Scientist: The target is a bacterial DUF4397 domain-containing protein.

Target sequence: MTITQIKVTKADNELFLIASTARGSSELLHYKSGGNKPVDVTIYPSVILAPGTYSLTMVGVNWGGPSAYEVIVTEDDTDTPYSGGSSSGSVGVDWTQTISINI

Starting minibinder: ESHYEQLRRIVRRLERGERITHSELRRALVLAALVAEEGRPSRRPFVRRARRVVKREASRRQAKNGPFFAPYFDD

Predicted structure:
């Protein structure tokens, strides 16, 4: 799964994108939002990461109220959405998603 | 193993009643998620404890500082 871009379209309240190997990790994005603003962030992972296989971990953090997260991963011409969130208003991490990616 | 050791250090500070910054608290929340995603069975009891300790502190600060504290807190 060789990816070309990652888009973030929701991050209420905080979204972390972490790319990891056995040797360490790199934070690709930390986005903070109060939830009332449109989110439109694009990352091109090959600009940041050397070629190889990574675990991409998406972490959503909520500080109150409903939460919502959406990350769109593009492989070649195919977009795959990953979404999460909760209506519970629970404080802390309320979404994690890990996928394997190639750069 | 650096996520695990980093998390252990922050959790121990919290358990001793030491103050940590909001940046350190955010880091601990993410570290707990990362260690959990590594999926090592021998670490599950620690991850459960760490998540509880860190979530308790996050909840305490949210209740004390009101609904907007996270987006507006400094690092």
């Amino acid at each position: 799964m060789t990816i070309t871009q990652i888009k973030v379209t929701k991050a209420d309240n905080e979204l972390f994108l972490i790319a990891s190997t056995a040797r360490g990790s790199s934070e690709l994005l930390h986005y903070k939002s109060g939830g009332n603003k449109p989110v439109d962030v694009t990352i091109y992972p090959s600009v940041i990461l050397a070629p190889g296989t990574y675990s991409l971990t998406m972490v959503g953090v909520n500080w109150g109220g409903p939460s919502a997260y959406e990350v769109i991963v593009t492989e070649d011409d195919t977009d795959t959405p990953y979404s999460g969130g909760s209506s519970s208003g629970s404080v802390g991490v309320d979404w994690t998603q890990t996928i394997s990616i190639n750069i | 193993e650096s996520h695990y050791e980093q998390l252990r250090r922050i959790v121990r500070r919290l358990e001793r009643g030491e103050r940590i910054t909001h940046s350190e608290l955010r880091r601990a929340l993410v570290l707990a998620a990362l260690v959990a995603e590594e999926g090592r069975p021998s670490r599950r009891p620690f991850v459960r404890r760490a998540r509880r300790v860190v979530k308790r502190e996050a909840s305490r600060r949210q209740a004390k500082n009101g609904p907007f504290f996270a987006p507006y807190f400094d690092d």

All structures and binding effects here are model predictions, so experiments might show something different.

What does R51Q do? The binder's Arg51, in helix 3, has no lasting contact with the target.

Colleague: It outperforms the start in silico and becomes the working design. Gln51 makes no contact either, but the binder's Gln62, Pro71 and Asp74 gain contacts with the target's Trp63, Ser33 and Lys32, respectively. Any benefit seems indirect.

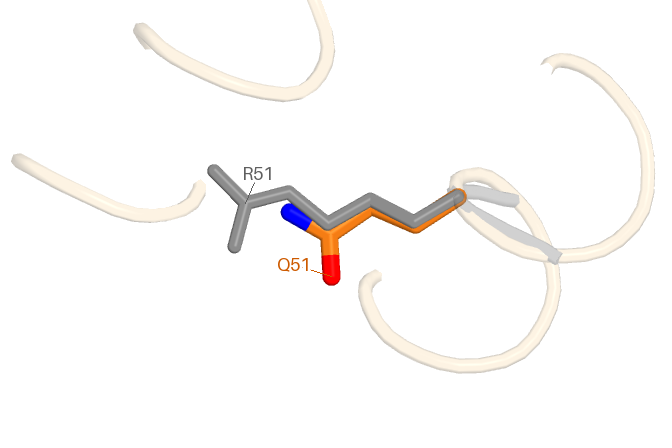
R51Q, with the old side chain gray and the new one orange; target residues, blue in close-ups, are too distant to appear. Only one of the repeated predictions is pictured each time, with dashes for its possible hydrogen bonds; the text follows the consensus of the predictions, so the two can differ.

Scientist: And H22P+K55M? His22 in helix 2 rests against the target's Trp63, and Lys55 in helix 3 hydrogen-bonds to its Ser90.

Colleague: Predicted binding is much weaker. Met55 reaches the target's Trp63, Val91 and Gly92, but Pro22 loses contact and the binder shifts. Proline may disturb the helix, and methionine cannot replace lysine's hydrogen bond.

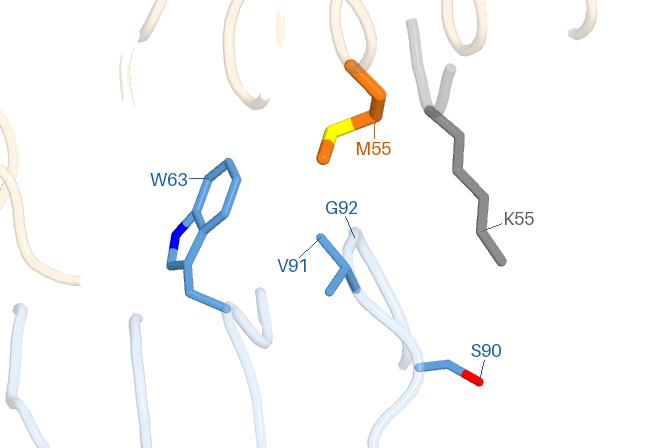
K55M beside the target's Trp63, Ser90, Val91 and Gly92.

Scientist: What about H22Y+L34Y+A70W? His22 and helix 4's Ala70 touch the target's Trp63, while Leu34 in helix 2 meets its Ile18 and Thr57.

Colleague: That variant underperforms badly in silico, with no reliable placement on the target. The larger rings may crowd the interface, though no single swap can be blamed.

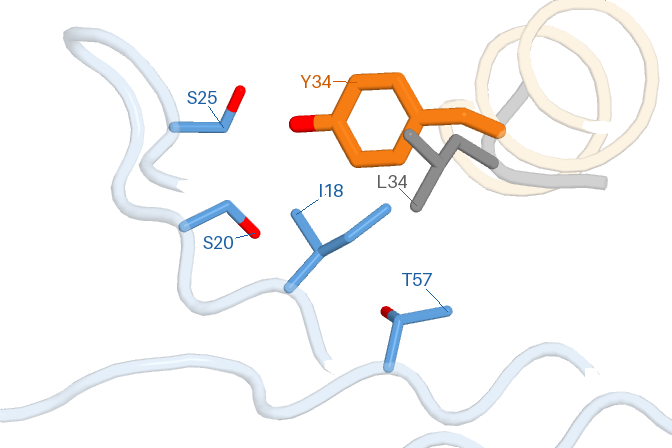
L34Y with the target's Ile18, Ser20, Ser25 and Thr57.

Scientist: Next is H3F+Q62E. His3 in helix 1 hydrogen-bonds to the target's Ser25. Gln62 in helix 3 touches its Trp63 and Val91 and bonds to that tryptophan's backbone.

Colleague: It is predicted to bind far more weakly. Phe3 lies against Ser25, while Glu62 keeps Val91 but loses Trp63. A negative charge may suit this hydrophobic patch poorly.

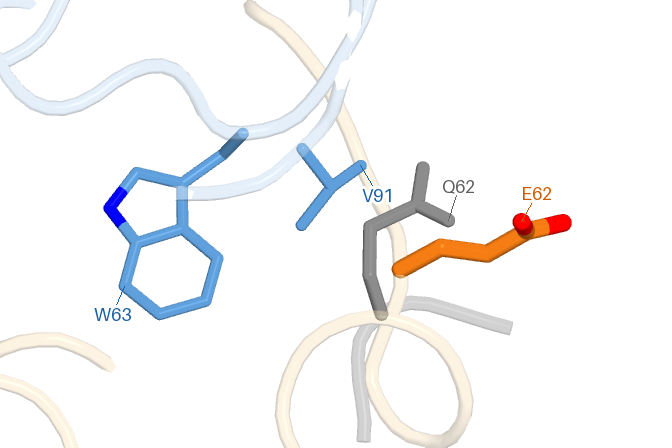
Q62E near the target's Trp63 and Val91.

Scientist: How does H22F+R26Y fare? His22 touches the target's Trp63. Arg26 in helix 2 forms a salt bridge with its Glu14, though close to its positive Lys32.

Colleague: Much weaker binding is predicted. Phe22 only grazes Trp63. Tyr26 hydrogen-bonds to Glu14 and touches the target's Phe16, His30 and Trp63, but both its salt bridge and the binder's Asp74 bridge are gone. The added contacts apparently cannot compensate.

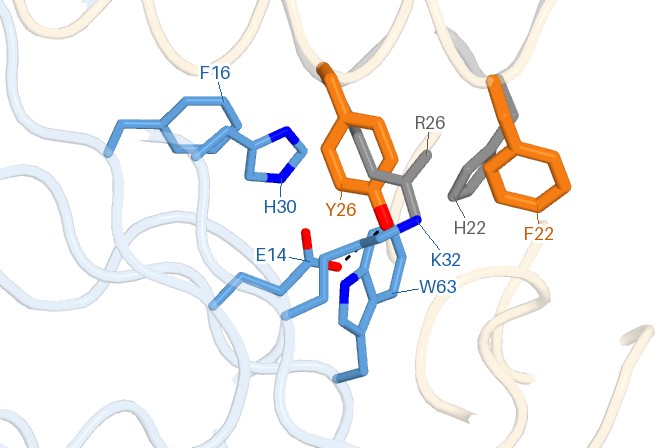
R26Y and H22F with the target's Glu14, Phe16, His30, Lys32 and Trp63.

Scientist: And R26V+A58P? Arg26 pairs with the target's Glu14, and Ala58 in helix 3 sits against its Trp63.

Colleague: This falls far below the working design in silico. Val26 meets the target's Phe16 and Trp63, Pro58 adds its Val91, and the binder shifts. The lost salt bridge or a proline-strained helix could be responsible.

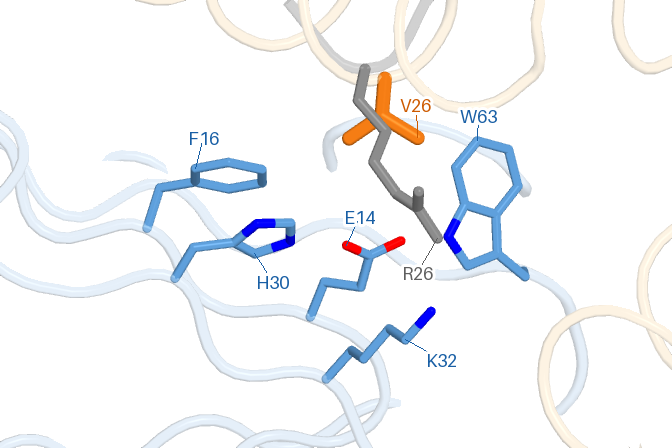
R26V among the target's Glu14, Phe16, His30, Lys32 and Trp63.

Scientist: What of E37A+A63L+Y72F? Glu37 in helix 2 hydrogen-bonds to the target's Thr96 and Thr98, and Tyr72 in helix 4 to its Gly34 backbone. The binder's Ala63 makes no regular contact.

Colleague: Predicted binding drops sharply. Ala37 just brushes the target's Thr57 and Thr98, while Leu63 and Phe72 hold no contact. Removing the carboxylate and hydroxyl probably costs useful polar anchors.

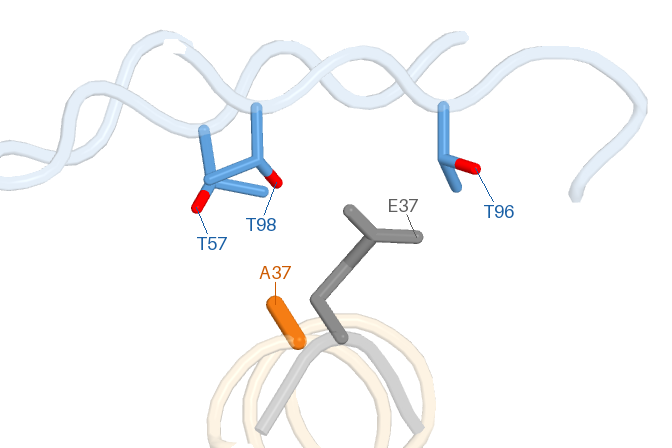
E37A near the target's Thr57, Thr96 and Thr98.

Scientist: And P71L alone? Pro71 in helix 4 touches the target's Asn13 and Ser33.

Colleague: Predicted binding is about unchanged, and the swap is not kept. Leu71 leans on the target's Lys32 instead, seemingly an even trade.

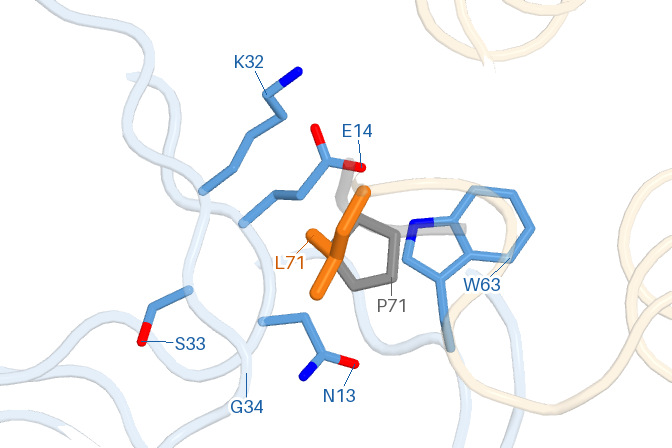
P71L beside the target's Asn13, Glu14, Lys32, Ser33 and Trp63.

Scientist: What happens with E37N+P67R? Glu37 bonds to the target's Thr96 and Thr98, and Pro67 in helix 4 grazes its Trp63.

Colleague: It underperforms in silico. Asn37 bonds only to Thr98, and Arg67 finds no partner. Asparagine may be too short to span the threonines, although either swap could contribute.

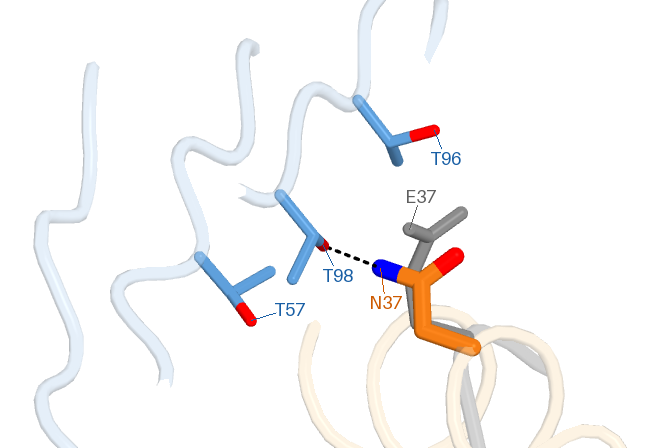
E37N facing the target's Thr57, Thr96 and Thr98.

Scientist: Then L29V+Q62W+Y72H? Leu29 in helix 2 touches the target's Trp63 and Val93, Gln62 its Trp63 and Val91, and Tyr72 its Gly34.

Colleague: Binding is predicted to be far weaker, and the docking is uncertain. Valine might leave a gap, or tryptophan might not fit, but there are no dependable contacts to judge by.

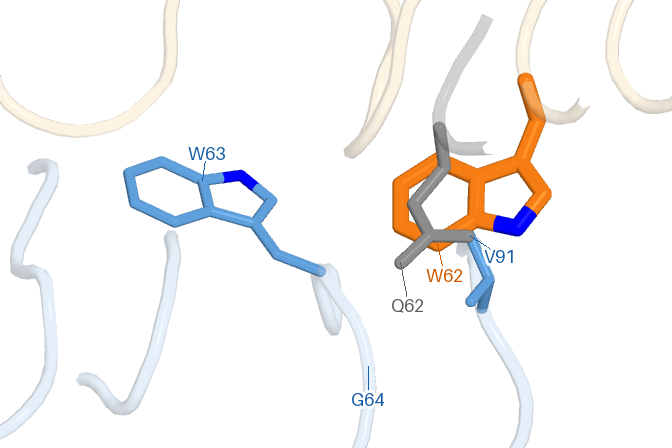
Q62W with the target's Trp63, Gly64 and Val91.

Scientist: How about A33G+Q62L? Ala33 in helix 2 sits on the target's Val59, and Gln62 adjoins its Trp63 and Val91.

Colleague: The variant underperforms by a wide margin in silico, again without a trustworthy binding arrangement. Glycine removes a packing methyl and can loosen a helix, so leucine need not be the cause.

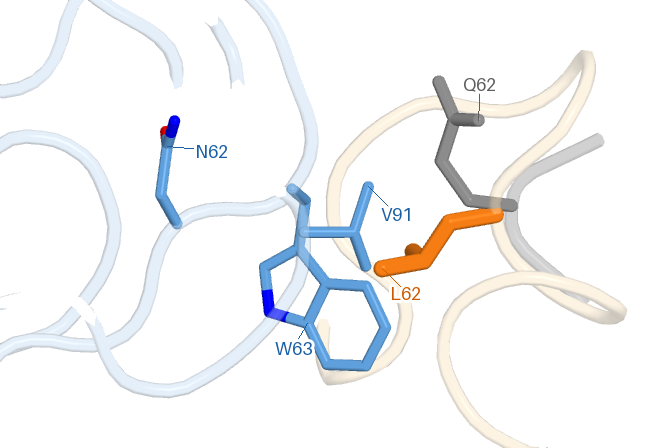
Q62L, overlaid on the earlier design's pose, near the target's Asn62, Trp63 and Val91.

Scientist: And H3F+Q62V+P71L? His3 bonds to the target's Ser25, Gln62 meets its Trp63 and Val91, and Pro71 its Asn13 and Ser33.

Colleague: It is predicted to bind more tightly and becomes the working design. On the target, Phe3 covers Ser20 and Ser25, Val62 retains Trp63 and Val91, and Leu71 reaches Asn13, Glu14, Lys32 and Trp63. Broader nonpolar packing may explain this. P71L alone was neutral, so the gain seems to need at least one other swap.

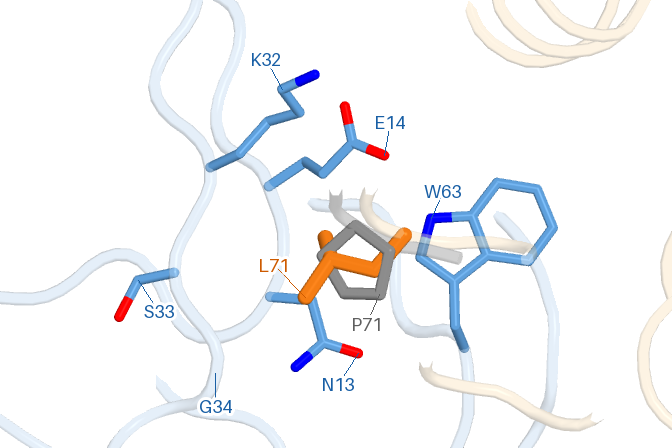
P71L amid the target's Asn13, Glu14, Lys32, Ser33 and Trp63.

Scientist: What does Y72F+D74E do? Tyr72 bonds to the target's Gly34 backbone, and Asp74, in the binder's tail, pairs with its Lys32.

Colleague: Predicted binding is weaker. Glu74 keeps the salt bridge, while Phe72 loses contact. That points toward the missing hydroxyl, without isolating it.

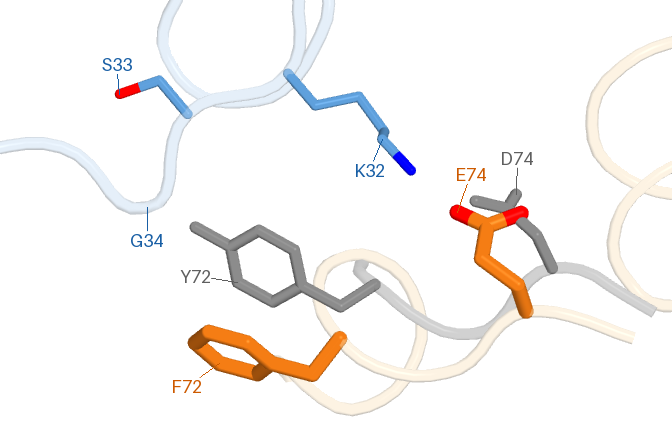
D74E and Y72F beside the target's Lys32, Ser33 and Gly34.

Scientist: And F3V+L29D? Phe3 covers the target's Ser20 and Ser25, and Leu29 touches its Trp63.

Colleague: The predicted loss of binding is large. Val3 hardly reaches Ser25. Asp29 leaves Trp63 for the target's Gly92 and Val93, bonding to the latter's backbone. That probably cannot repay lost packing and a charge in hydrophobic surroundings.

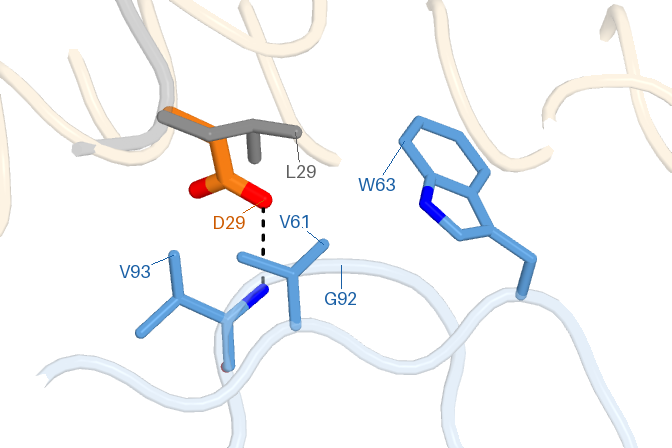
L29D among the target's Val61, Trp63, Gly92 and Val93.

Scientist: What about R26N+V62H? Arg26 pairs with the target's Glu14 and touches its Phe16, while Val62 meets its Trp63 and Val91.

Colleague: It underperforms heavily in silico, and the binder shifts. Asn26 hydrogen-bonds to Glu14, and His62 touches Val91 and bonds to Trp63's backbone. These bonds seem poor substitutes for the salt bridge and packing. Every variant replacing Arg26 has fared poorly, though always with another swap.

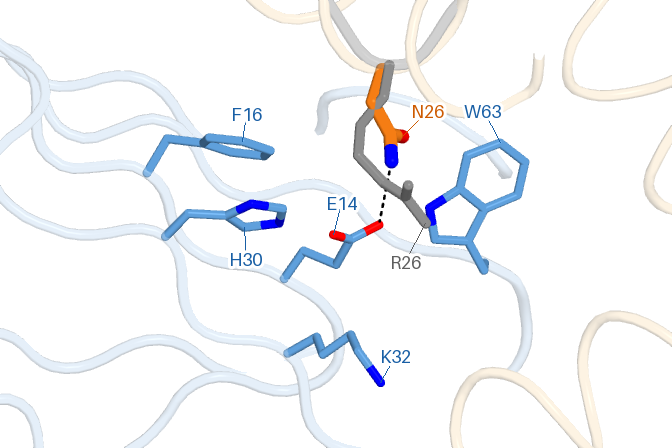
R26N near the target's Glu14, Phe16, His30, Lys32 and Trp63.

Scientist: And E37Q alone? Glu37 bonds to the target's Thr96 and Thr98 and lies against Thr96.

Colleague: It is predicted to bind more weakly. Gln37 keeps the hydrogen bonds but loses the packing against Thr96. Reach alone seems insufficient, and a charged carboxylate may accept these bonds more strongly than an amide.

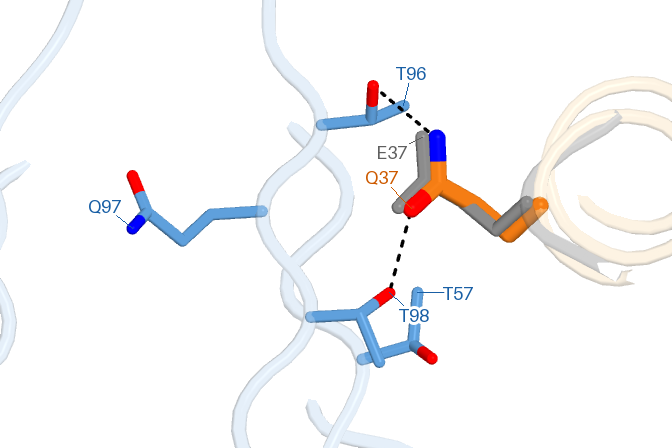
E37Q beside the target's Thr57, Thr96, Gln97 and Thr98.

Scientist: How does L25E+A33L+K55Q go? Leu25 in helix 2 skims the target's Trp63, Ala33 sits on its Val59 and Val93, and Lys55 bonds to its Ser90.

Colleague: Predicted binding is far weaker, with no convincing placement. Leucine may overfill alanine's space, but the other swaps could matter too.

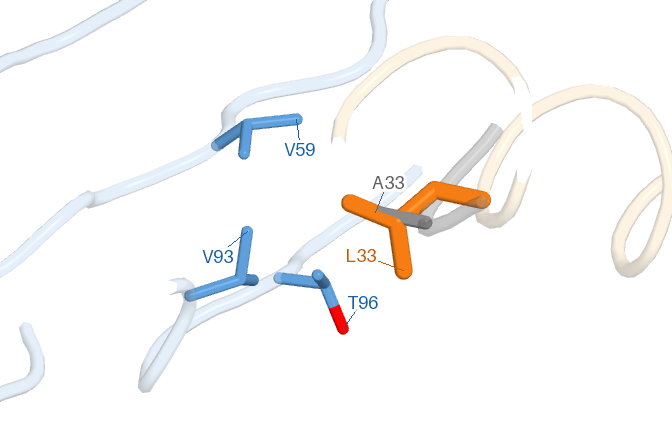
A33L with the target's Val59, Val93 and Thr96.

Scientist: And Q6R+R44A? Neither Gln6 in helix 1 nor Arg44 in helix 3 keeps contact with the target.

Colleague: This outperforms the working design in silico and replaces it. Neither new residue engages the target, but the binder's Leu71 gains a backbone hydrogen bond to the target's Lys32, and Tyr72 settles against that lysine. The contacts don't explain how these distant swaps act.

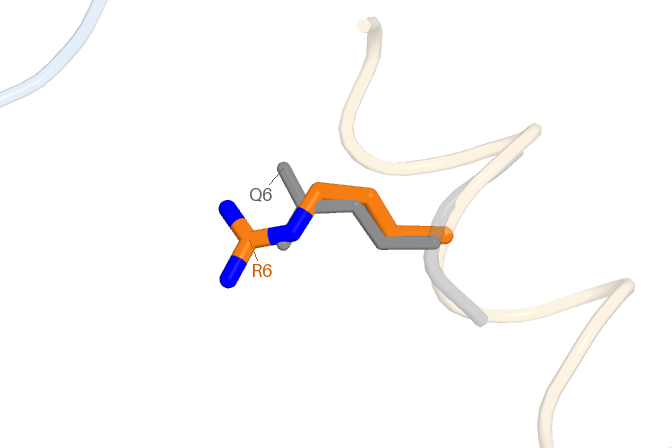
Q6R, with no target residue near enough to draw.

Scientist: Which design is best overall?

Colleague: That last one, carrying H3F+Q6R+R44A+R51Q+Q62V+P71L. Its modelled interface is confident, and its predicted binding is much stronger than the start's.

Final sequence: ESFYERLRRIVRRLERGERITHSELRRALVLAALVAEEGRPSRAPFVRRAQRVVKREASRRVAKNGPFFALYFDD

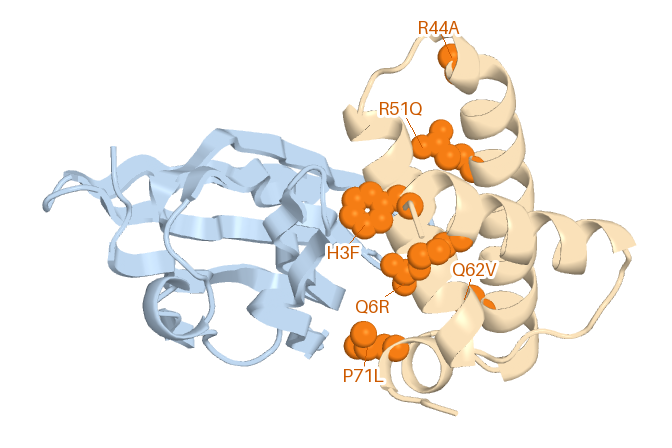
The final complex, with the target pale blue, the binder pale orange and the changed side chains as orange spheres.

Scientist: What does this target want from a binder?

Colleague: The predictions favor close packing around the target's Trp63, supplied by the binder's His22, Leu29, Ala58, Val62, Pro67, Ala70 and Leu71. Along helix 2, nonpolar Val30, Ala33 and Leu34 cover the target's Phe16, Val59, Val93 and Ile18, with alanine's small size seemingly suiting its spot. Phe3 lays a ring over the target's Ser20 and Ser25.

The favored polar anchors are the binder's Arg26 for the target's Glu14, Glu37 for Thr96 and Thr98, Lys55 for Ser90, Tyr72 for the Gly34 backbone, and an acid at 74 for Lys32. Glutamate at 37 has direct support from a single swap, while most other preferences are inferred from combinations.

The predictions argue against removing those anchors, putting acids beside the target's Trp63, crowding snug sites with large side chains, or adding proline or glycine to the contact helices. Positions away from the interface are also worth varying, since changes there can improve predicted binding.